# Mutational Analysis of an Antibody Fv Designed Against a Bacterial Nucleotidyltransferase

The target was a bacterial nucleotidyltransferase, or possibly one domain of it. Its site comprised helical segments rich in arginine and glutamate, together with neighbouring strands and loops. The binder was an antibody Fv with a heavy chain (HC) and a light chain (LC).

Target sequence: MATSLDRDKEAVLRALRPYLEGTGTRLFLFGSFARGEGRQASDLDLALLSPVPLKDLMPLLREALEEAPVVRRVDLVDLAEAEPAFRERVLREGVLWAEF

Starting design: VH: EVKLQESGAELVKPGASVKLSCKASGYDFTYYFMDWVKQRPGQGLEWIGNIFAFFNETNYNEKFKNKATLTVDTSSSTAYMQLSSLTSDDSAVYYCARISIRMSDFPPNEDHFWGQGTSVTVSS VL: DIVMTQSQKFMSTSVGDRVSITCKASQNIDNYLSWYQQKPGKSPKPLIYWISKRFTGVPDRFTGSRSGTDFTLTISNVQSEDLADYFCEQHEQFRLTFGAGTKLELK

This is the structural model for those sequences.
Amino acid sequence: MATSLDRDKEAVLRALRPYLEGTGTRLFLFGSFARGEGRQASDLDLALLSPVPLKDLMPLLREALEEAPVVRRVDLVDLAEAEPAFRERVLREGVLWAEF
Amino acid sequence: EVKLQESGAELVKPGASVKLSCKASGYDFTYYFMDWVKQRPGQGLEWIGNIFAFFNETNYNEKFKNKATLTVDTSSSTAYMQLSSLTSDDSAVYYCARISIRMSDFPPNEDHFWGQGTSVTVSS
Amino acid sequence: DIVMTQSQKFMSTSVGDRVSITCKASQNIDNYLSWYQQKPGKSPKPLIYWISKRFTGVPDRFTGSRSGTDFTLTISNVQSEDLADYFCEQHEQFRLTFGAGTKLELK
């Protein structure tokens, strides 16, 4: 049975794929849902690890997610720009959602 | 399947250097930290540092900053740790590990793998 | 650095007993606490992550709990295969640190 998180995952992937397909980018879930502490009202915390620079693309990706049929507020982080300690935490605890 | 295969046991003299290897297979190791951990006989585990090949990023425990050097060869999916200026205190088992604790709100996703360990004996 | 203290180096037990192994963190580590089991000549085997979550394949007789910065691994109905060293580990900070370990021995 699909959960609302499953439906949000599908919506996120559909929204991001046109921009990220073929780039080798990986999408991770982190935060409360990745730790098994997520609630219905929790934000959806997402991170990207990409071999290509995403700096100019990030505003477009965030806009696409705002327009997607995602129930939860989505937070999107580019790991290449993140602080090393935060990057390490995401990479140790994050759940891989997709490889583009 | 994910596997970390470490190099064989080393018997070395004080003052020498040794380079230990850890070959990763079954996954793209450039997307994960590789941690190195020391364990002296009858003692606990001590974190040496890690390396993230994707960004060529190394992080060291301050105790080991002048002892260990972490590198990778991405073409062979192999991580390396060189230990320099060896003393008897460096006699230990050294592990490489992928310490990744990932959990999903749907199927559990647990990614935790250790190499078999490399014994280093420094003999005067 | 965050110091993880396991004050008991050894604990003696019998098969079927209930034992509790403790670990104290020198500061708040949120829920970033793991437990490992290690047998002689073997690499560490993960048991518990995030204080109380069991890794796949770990029997339900292993449970983890917290009171403030005091963490406890409890083994109910101890089996002979549970005789090993047990370590706590924190990953709240960039630098990982481990407890010195507690060896569980058969009486």

Nothing was measured in the laboratory; all structures and outcomes were computed. Numbering is sequential along each chain rather than following an antibody scheme, and residues without an HC or LC label belong to the target.

Initially, HC CDR-H2 lay against Leu49, Arg87 and Leu91, while the backbone of CDR-H3 was hydrogen-bonded to Arg92. The LC faced Arg35, Glu37, Arg89 and Glu93. Each step mutated the running best and was compared with it.

## HC F55L and LC F94D

HC F55L/LC F94D produced looser predicted binding than the starting design. HC Phe55 had packed against Leu49, Ala80 and Arg87, and LC Phe94 against Ala85 and Glu88. The variant could not be placed reliably on the target, so neither mutation could be blamed individually. Both were discarded.

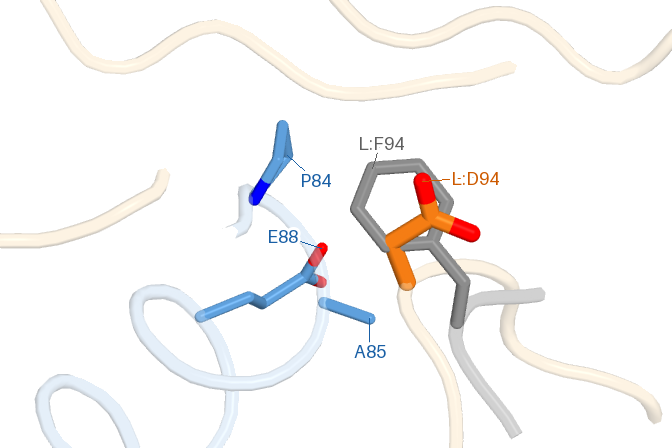
LC F94D near Pro84, Ala85 and Glu88, with the old side chain in gray, the new one in orange and target residues in blue. In every panel, a dashed line is a polar contact in that particular model; the text goes by what most predictions agree on, which may be fewer bonds.

## HC F33L/F106E

HC F33L/F106E greatly improved predicted binding and became the running best. In CDR-H1, HC Leu33 kept the phenylalanine's contacts with Glu88 and Leu91 and added Arg92, while HC Phe52 gained packing against Arg87. The smaller, branched side chain may have let the helix seat more closely. HC residue 106 made no stable contact in either form, although an indirect contribution could not be excluded.

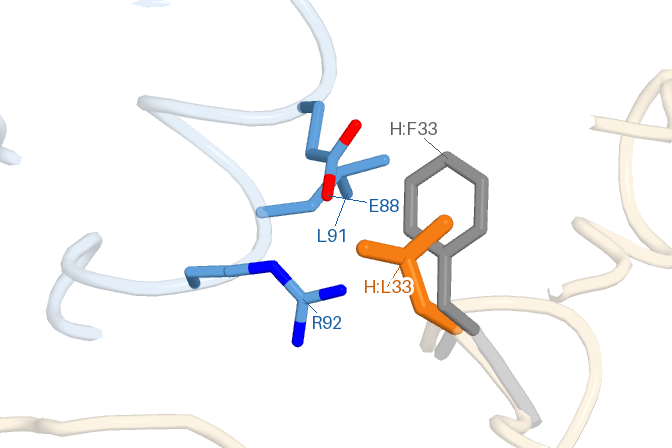
HC F33L beside Glu88, Leu91 and Arg92.

## HC F54V/R102Y

HC F54V/R102Y markedly weakened the modelled association and was discarded. HC Phe54 had covered Leu49, Ser50 and Pro51, whereas valine only grazed the first two. HC Arg102 had rested on Gly94, and tyrosine merely brushed Ala34 and Val95. HC Tyr31 gained contact with Pro51, but valine was plausibly too short to replace the ring. The two effects were not separated.

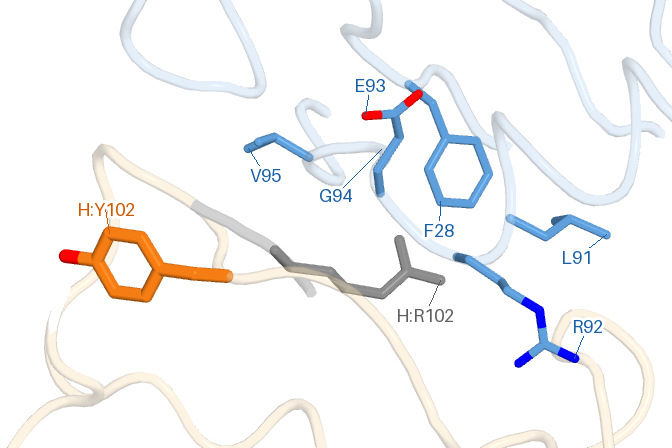
HC R102Y with Phe28 and the stretch from Leu91 to Val95.

## HC F55S and LC Y32E

HC F55S/LC Y32E was expected to weaken binding severely and was not retained. Serine lost all the packing of HC Phe55, and neighbouring contacts shifted, with HC Phe52 leaving Arg87 and HC Tyr31 leaving Gly24 and Leu49. LC Tyr32 had packed against Arg89; its replacement put a negative charge near Glu93. Lost nonpolar contact and charge repulsion could both have contributed.

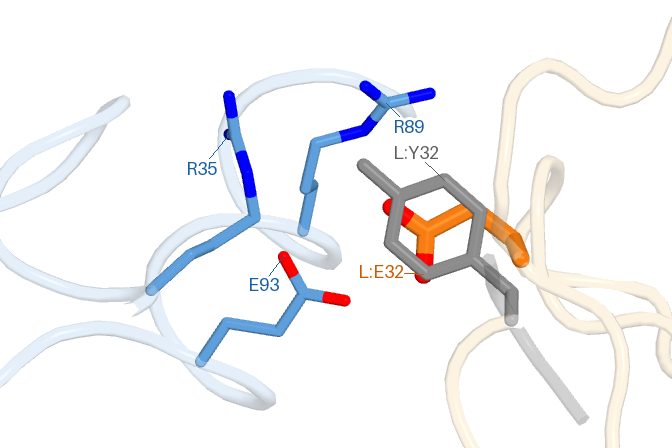
LC Y32E among Arg35, Arg89 and Glu93.

## LC N31K/W50Y

Predicted binding of LC N31K/W50Y was about equal to that of the running best. LC Lys31 replaced a hydrogen bond to Glu37 with a salt bridge and packing. LC Tyr50 kept the tryptophan's contact with Arg35, lost Ala34 and hydrogen-bonded to Glu93. These exchanges may have been individually minor or may have cancelled, and the pair was not kept.

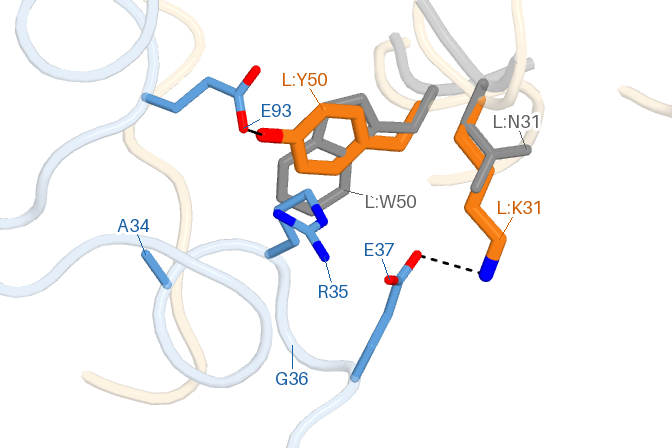
LC N31K/W50Y near Ala34, Arg35, Gly36, Glu37 and Glu93.

## HC F54D/I101R and LC F94N

HC F54D/I101R with LC F94N was highly unfavorable for predicted binding and was discarded. Previously, HC Phe54 had covered Leu49 to Pro51, HC Ile101 had shared a backbone hydrogen bond with Arg92, and LC Phe94 had touched Ala85 and Glu88. No dependable complex emerged for the variant. Aspartate would be poorly suited to the largely nonpolar Leu49 patch, but that remained one possible cause among three.

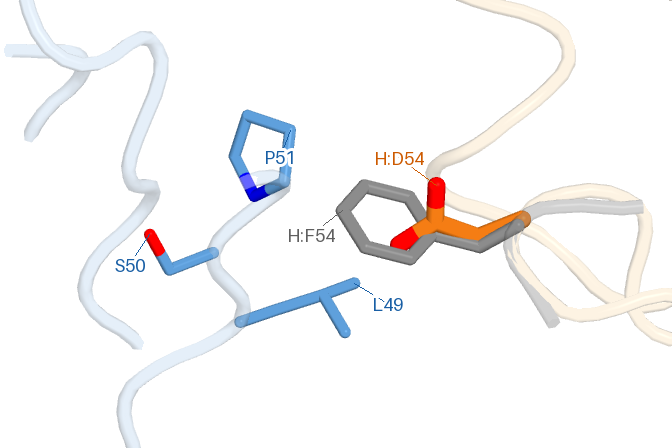
HC F54D near Leu49, Ser50 and Pro51, with the variant superimposed on the earlier design's pose.

## HC D35E/F55L/S104N

HC D35E/F55L/S104N gave much looser computed binding and was not retained. HC Glu35 preserved the aspartate's salt bridge to Arg92, but HC Ile99 lost its backbone hydrogen bond to that residue, perhaps because the longer acid displaced it. HC Leu55 held Ala80 and Arg87 but, unlike phenylalanine, missed Leu49. New hydrogen bonds, from HC Asn104 to the backbone of the target's Phe33 and from HC Asn59 to Glu88, apparently did not compensate.

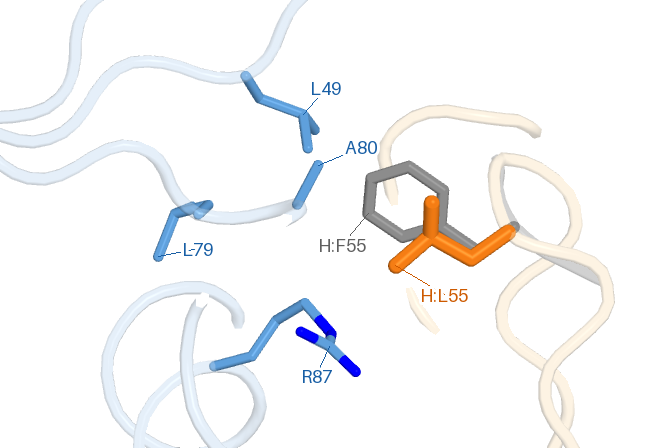
HC F55L beside Leu49, Leu79, Ala80 and Arg87.

## HC F52L/F54Y

HC F52L/F54Y sharply reduced predicted binding and was discarded. HC Phe52 had spanned Leu49, Arg87 and Leu91, next to HC Phe54 on Leu49, Ser50 and Pro51. The variant's position on the target was too uncertain to assign contacts. Removing one ring or adding a hydroxyl to the other may have disturbed a closely fitted cluster.

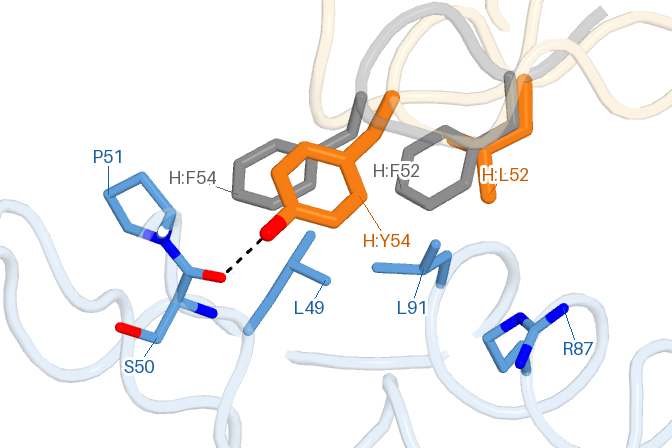
HC F52L/F54Y against Leu49, Ser50, Pro51, Arg87 and Leu91.

## LC Y32R

LC Y32R strengthened the modelled association and became the running best. Arginine maintained the tyrosine's packing against Arg89 and formed a salt bridge with Glu93, which also gained contacts from LC Trp50 and LC His91. This pairing seemed to outweigh the nearby positive charges of Arg35 and Arg89. Together with the earlier glutamate variant, it suggested that Glu93 set the charge preference here.

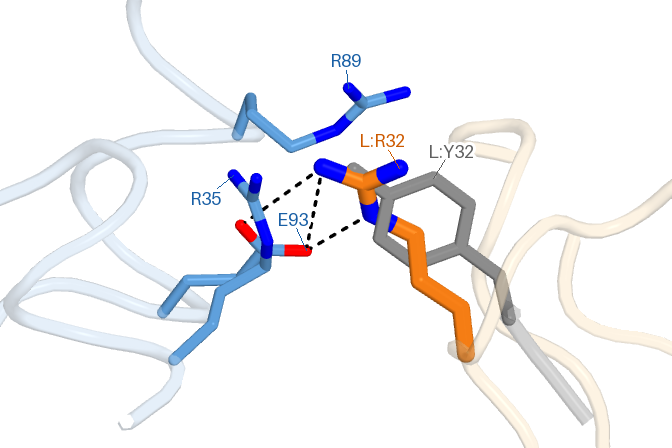
LC Y32R among Arg35, Arg89 and Glu93.

## LC F94D

LC F94D, this time alone, was expected to improve binding and was carried forward. The local contacts did not explain this, since packing against Glu88 gave way to a like charge beside it. Elsewhere, HC Asn59 gained a hydrogen bond to Glu88 and HC Ile101 packed against Arg92, so removing the ring may have let neighbours settle. The first step's loss may therefore have reflected HC F55L or the different background.

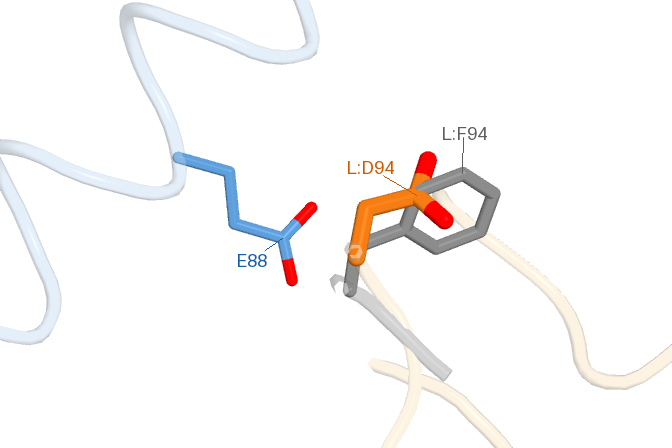
LC F94D beside Glu88.

## HC N109D

HC N109D left predicted binding essentially level with the running best and was not kept. Neither asparagine nor aspartate at this CDR-H3 position held a lasting contact with the target, so the added charge presumably had no partner to attract or repel.

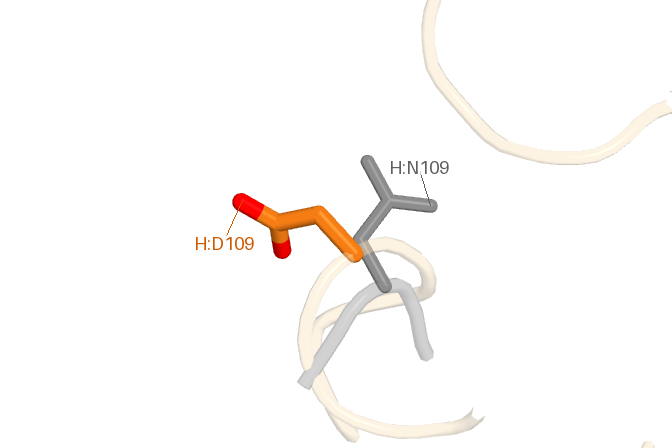
HC N109D, with no target residue close enough to be drawn.

## LC L96Y

LC L96Y was unfavorable for predicted binding and was discarded. Tyrosine kept the leucine's packing against Arg92 and added a hydrogen bond to it. However, LC His91 lost contact with Arg92 and Glu93, and HC Arg102 with Val95. The larger ring probably crowded its surroundings at a cost that one hydrogen bond could not repay.

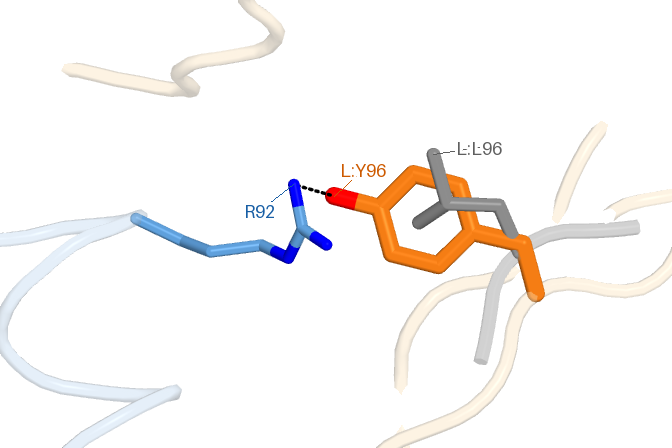
LC L96Y beside Arg92.

## HC R102G/P107G and LC N31K

HC R102G/P107G with LC N31K produced tighter predicted binding and became the running best. LC Lys31 again exchanged a hydrogen bond for a salt bridge with Glu37. HC Gly102 gave up the arginine's hydrogen bond to the Gly94 backbone and its packing on Gly94 and Val95, leaving only faint contacts, and HC Ile101 stopped packing against Arg92. HC residue 107 had no stable contact before or after. The glycines may have relaxed CDR-H3, but no single mutation could be credited.

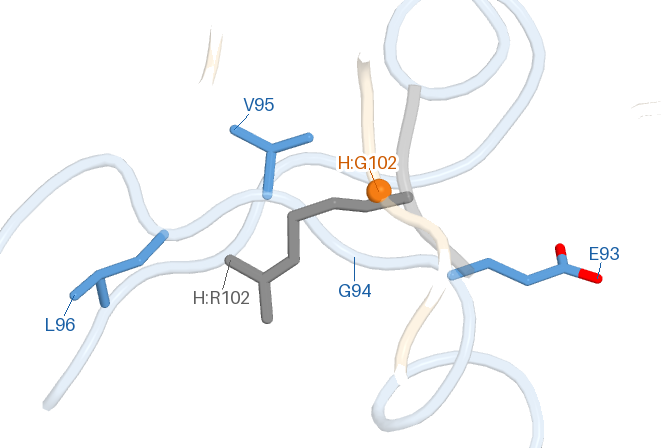
HC R102G near Glu93, Gly94, Val95 and Leu96.

## HC Y31R and LC D94T

HC Y31R/LC D94T substantially reduced predicted binding and was not retained. HC Arg31 kept the tyrosine's hydrogen bond to the Gly24 backbone and its packing on Arg26, but lost Leu49 and brought a positive charge near Arg26. LC Thr94 replaced the like-charge pairing with a hydrogen bond and packing on Glu88, while HC Asn59 lost its own bond there. Repulsion and lost packing at HC residue 31 offered a plausible, though untested, explanation.

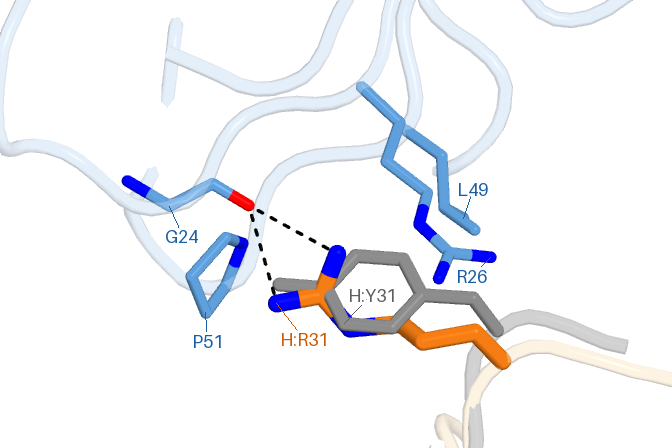
HC Y31R near Gly24, Arg26, Leu49 and Pro51.

## HC E106Q

HC E106Q did not appreciably alter the modelled association, and the glutamate stayed. Neither side chain engaged the target consistently. The negative charge thus appeared dispensable, although this did not reveal whether removing the original phenylalanine had mattered.

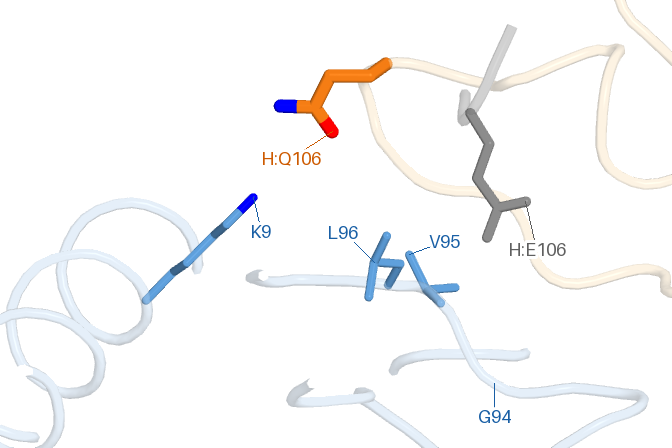
HC E106Q with Lys9, Gly94, Val95 and Leu96.

## HC M103Q

HC M103Q was expected to leave binding about the same and was not adopted. Methionine had only skimmed Val95 and the target segment from Phe33 to Gly36, and glutamine skimmed Val95 alone. Such marginal contacts probably contributed little.

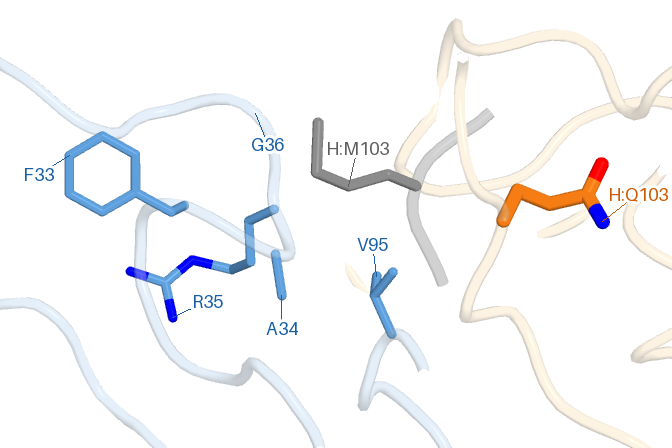
HC M103Q near the target's Phe33, Ala34, Arg35, Gly36 and Val95.

## The resulting design

The best design carried HC F33L/R102G/F106E/P107G and LC N31K/Y32R/F94D. It was predicted to bind far better than the starting design, with a confidently modelled interface.

Final sequence: VH: EVKLQESGAELVKPGASVKLSCKASGYDFTYYLMDWVKQRPGQGLEWIGNIFAFFNETNYNEKFKNKATLTVDTSSSTAYMQLSSLTSDDSAVYYCARISIGMSDEGPNEDHFWGQGTSVTVSS VL: DIVMTQSQKFMSTSVGDRVSITCKASQNIDKRLSWYQQKPGKSPKPLIYWISKRFTGVPDRFTGSRSGTDFTLTISNVQSEDLADYFCEQHEQDRLTFGAGTKLELK

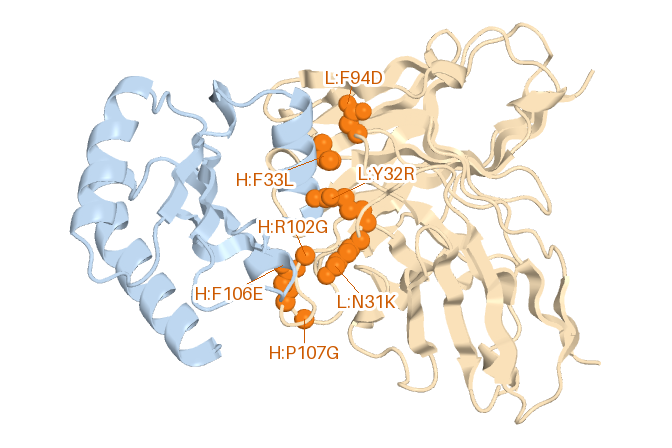
The whole final complex, with the target in pale blue, the binder in pale orange and side chains that differ from the start as orange spheres.

## What the target wants from a binder

The predictions favored an aromatic cover for Leu49 and its surroundings, supplied by HC Tyr31, Phe52, Phe54 and Phe55. Every variant that altered one of these fared worse, although each also carried another mutation.

Along the helix from Arg87 to Glu93, they favored compact side chains and complementary charges. HC Leu33 and LC Leu96 packed against Arg92, which was also held by HC Asp35 and hydrogen bonds from HC residues 99 to 101. HC Glu57 paired with Arg87, LC Glu92 with Arg89, and HC Asn50 and Asn59 with Glu88. Single mutations supported arginine over tyrosine at LC position 32, facing Glu93, and aspartate over phenylalanine at LC position 94, despite Glu88. LC Lys31 opposite Glu37 and glycines at HC positions 102 and 107 were supported only in combination, while HC positions 103, 106 and 109 tolerated the polar substitutions tried.

The predictions argued against a bulky ring at LC position 96 and, less directly, against shrinking or charging the aromatic cover or placing an acid opposite Glu93. An added hydrogen bond was not favored where it came at the expense of neighbouring contacts.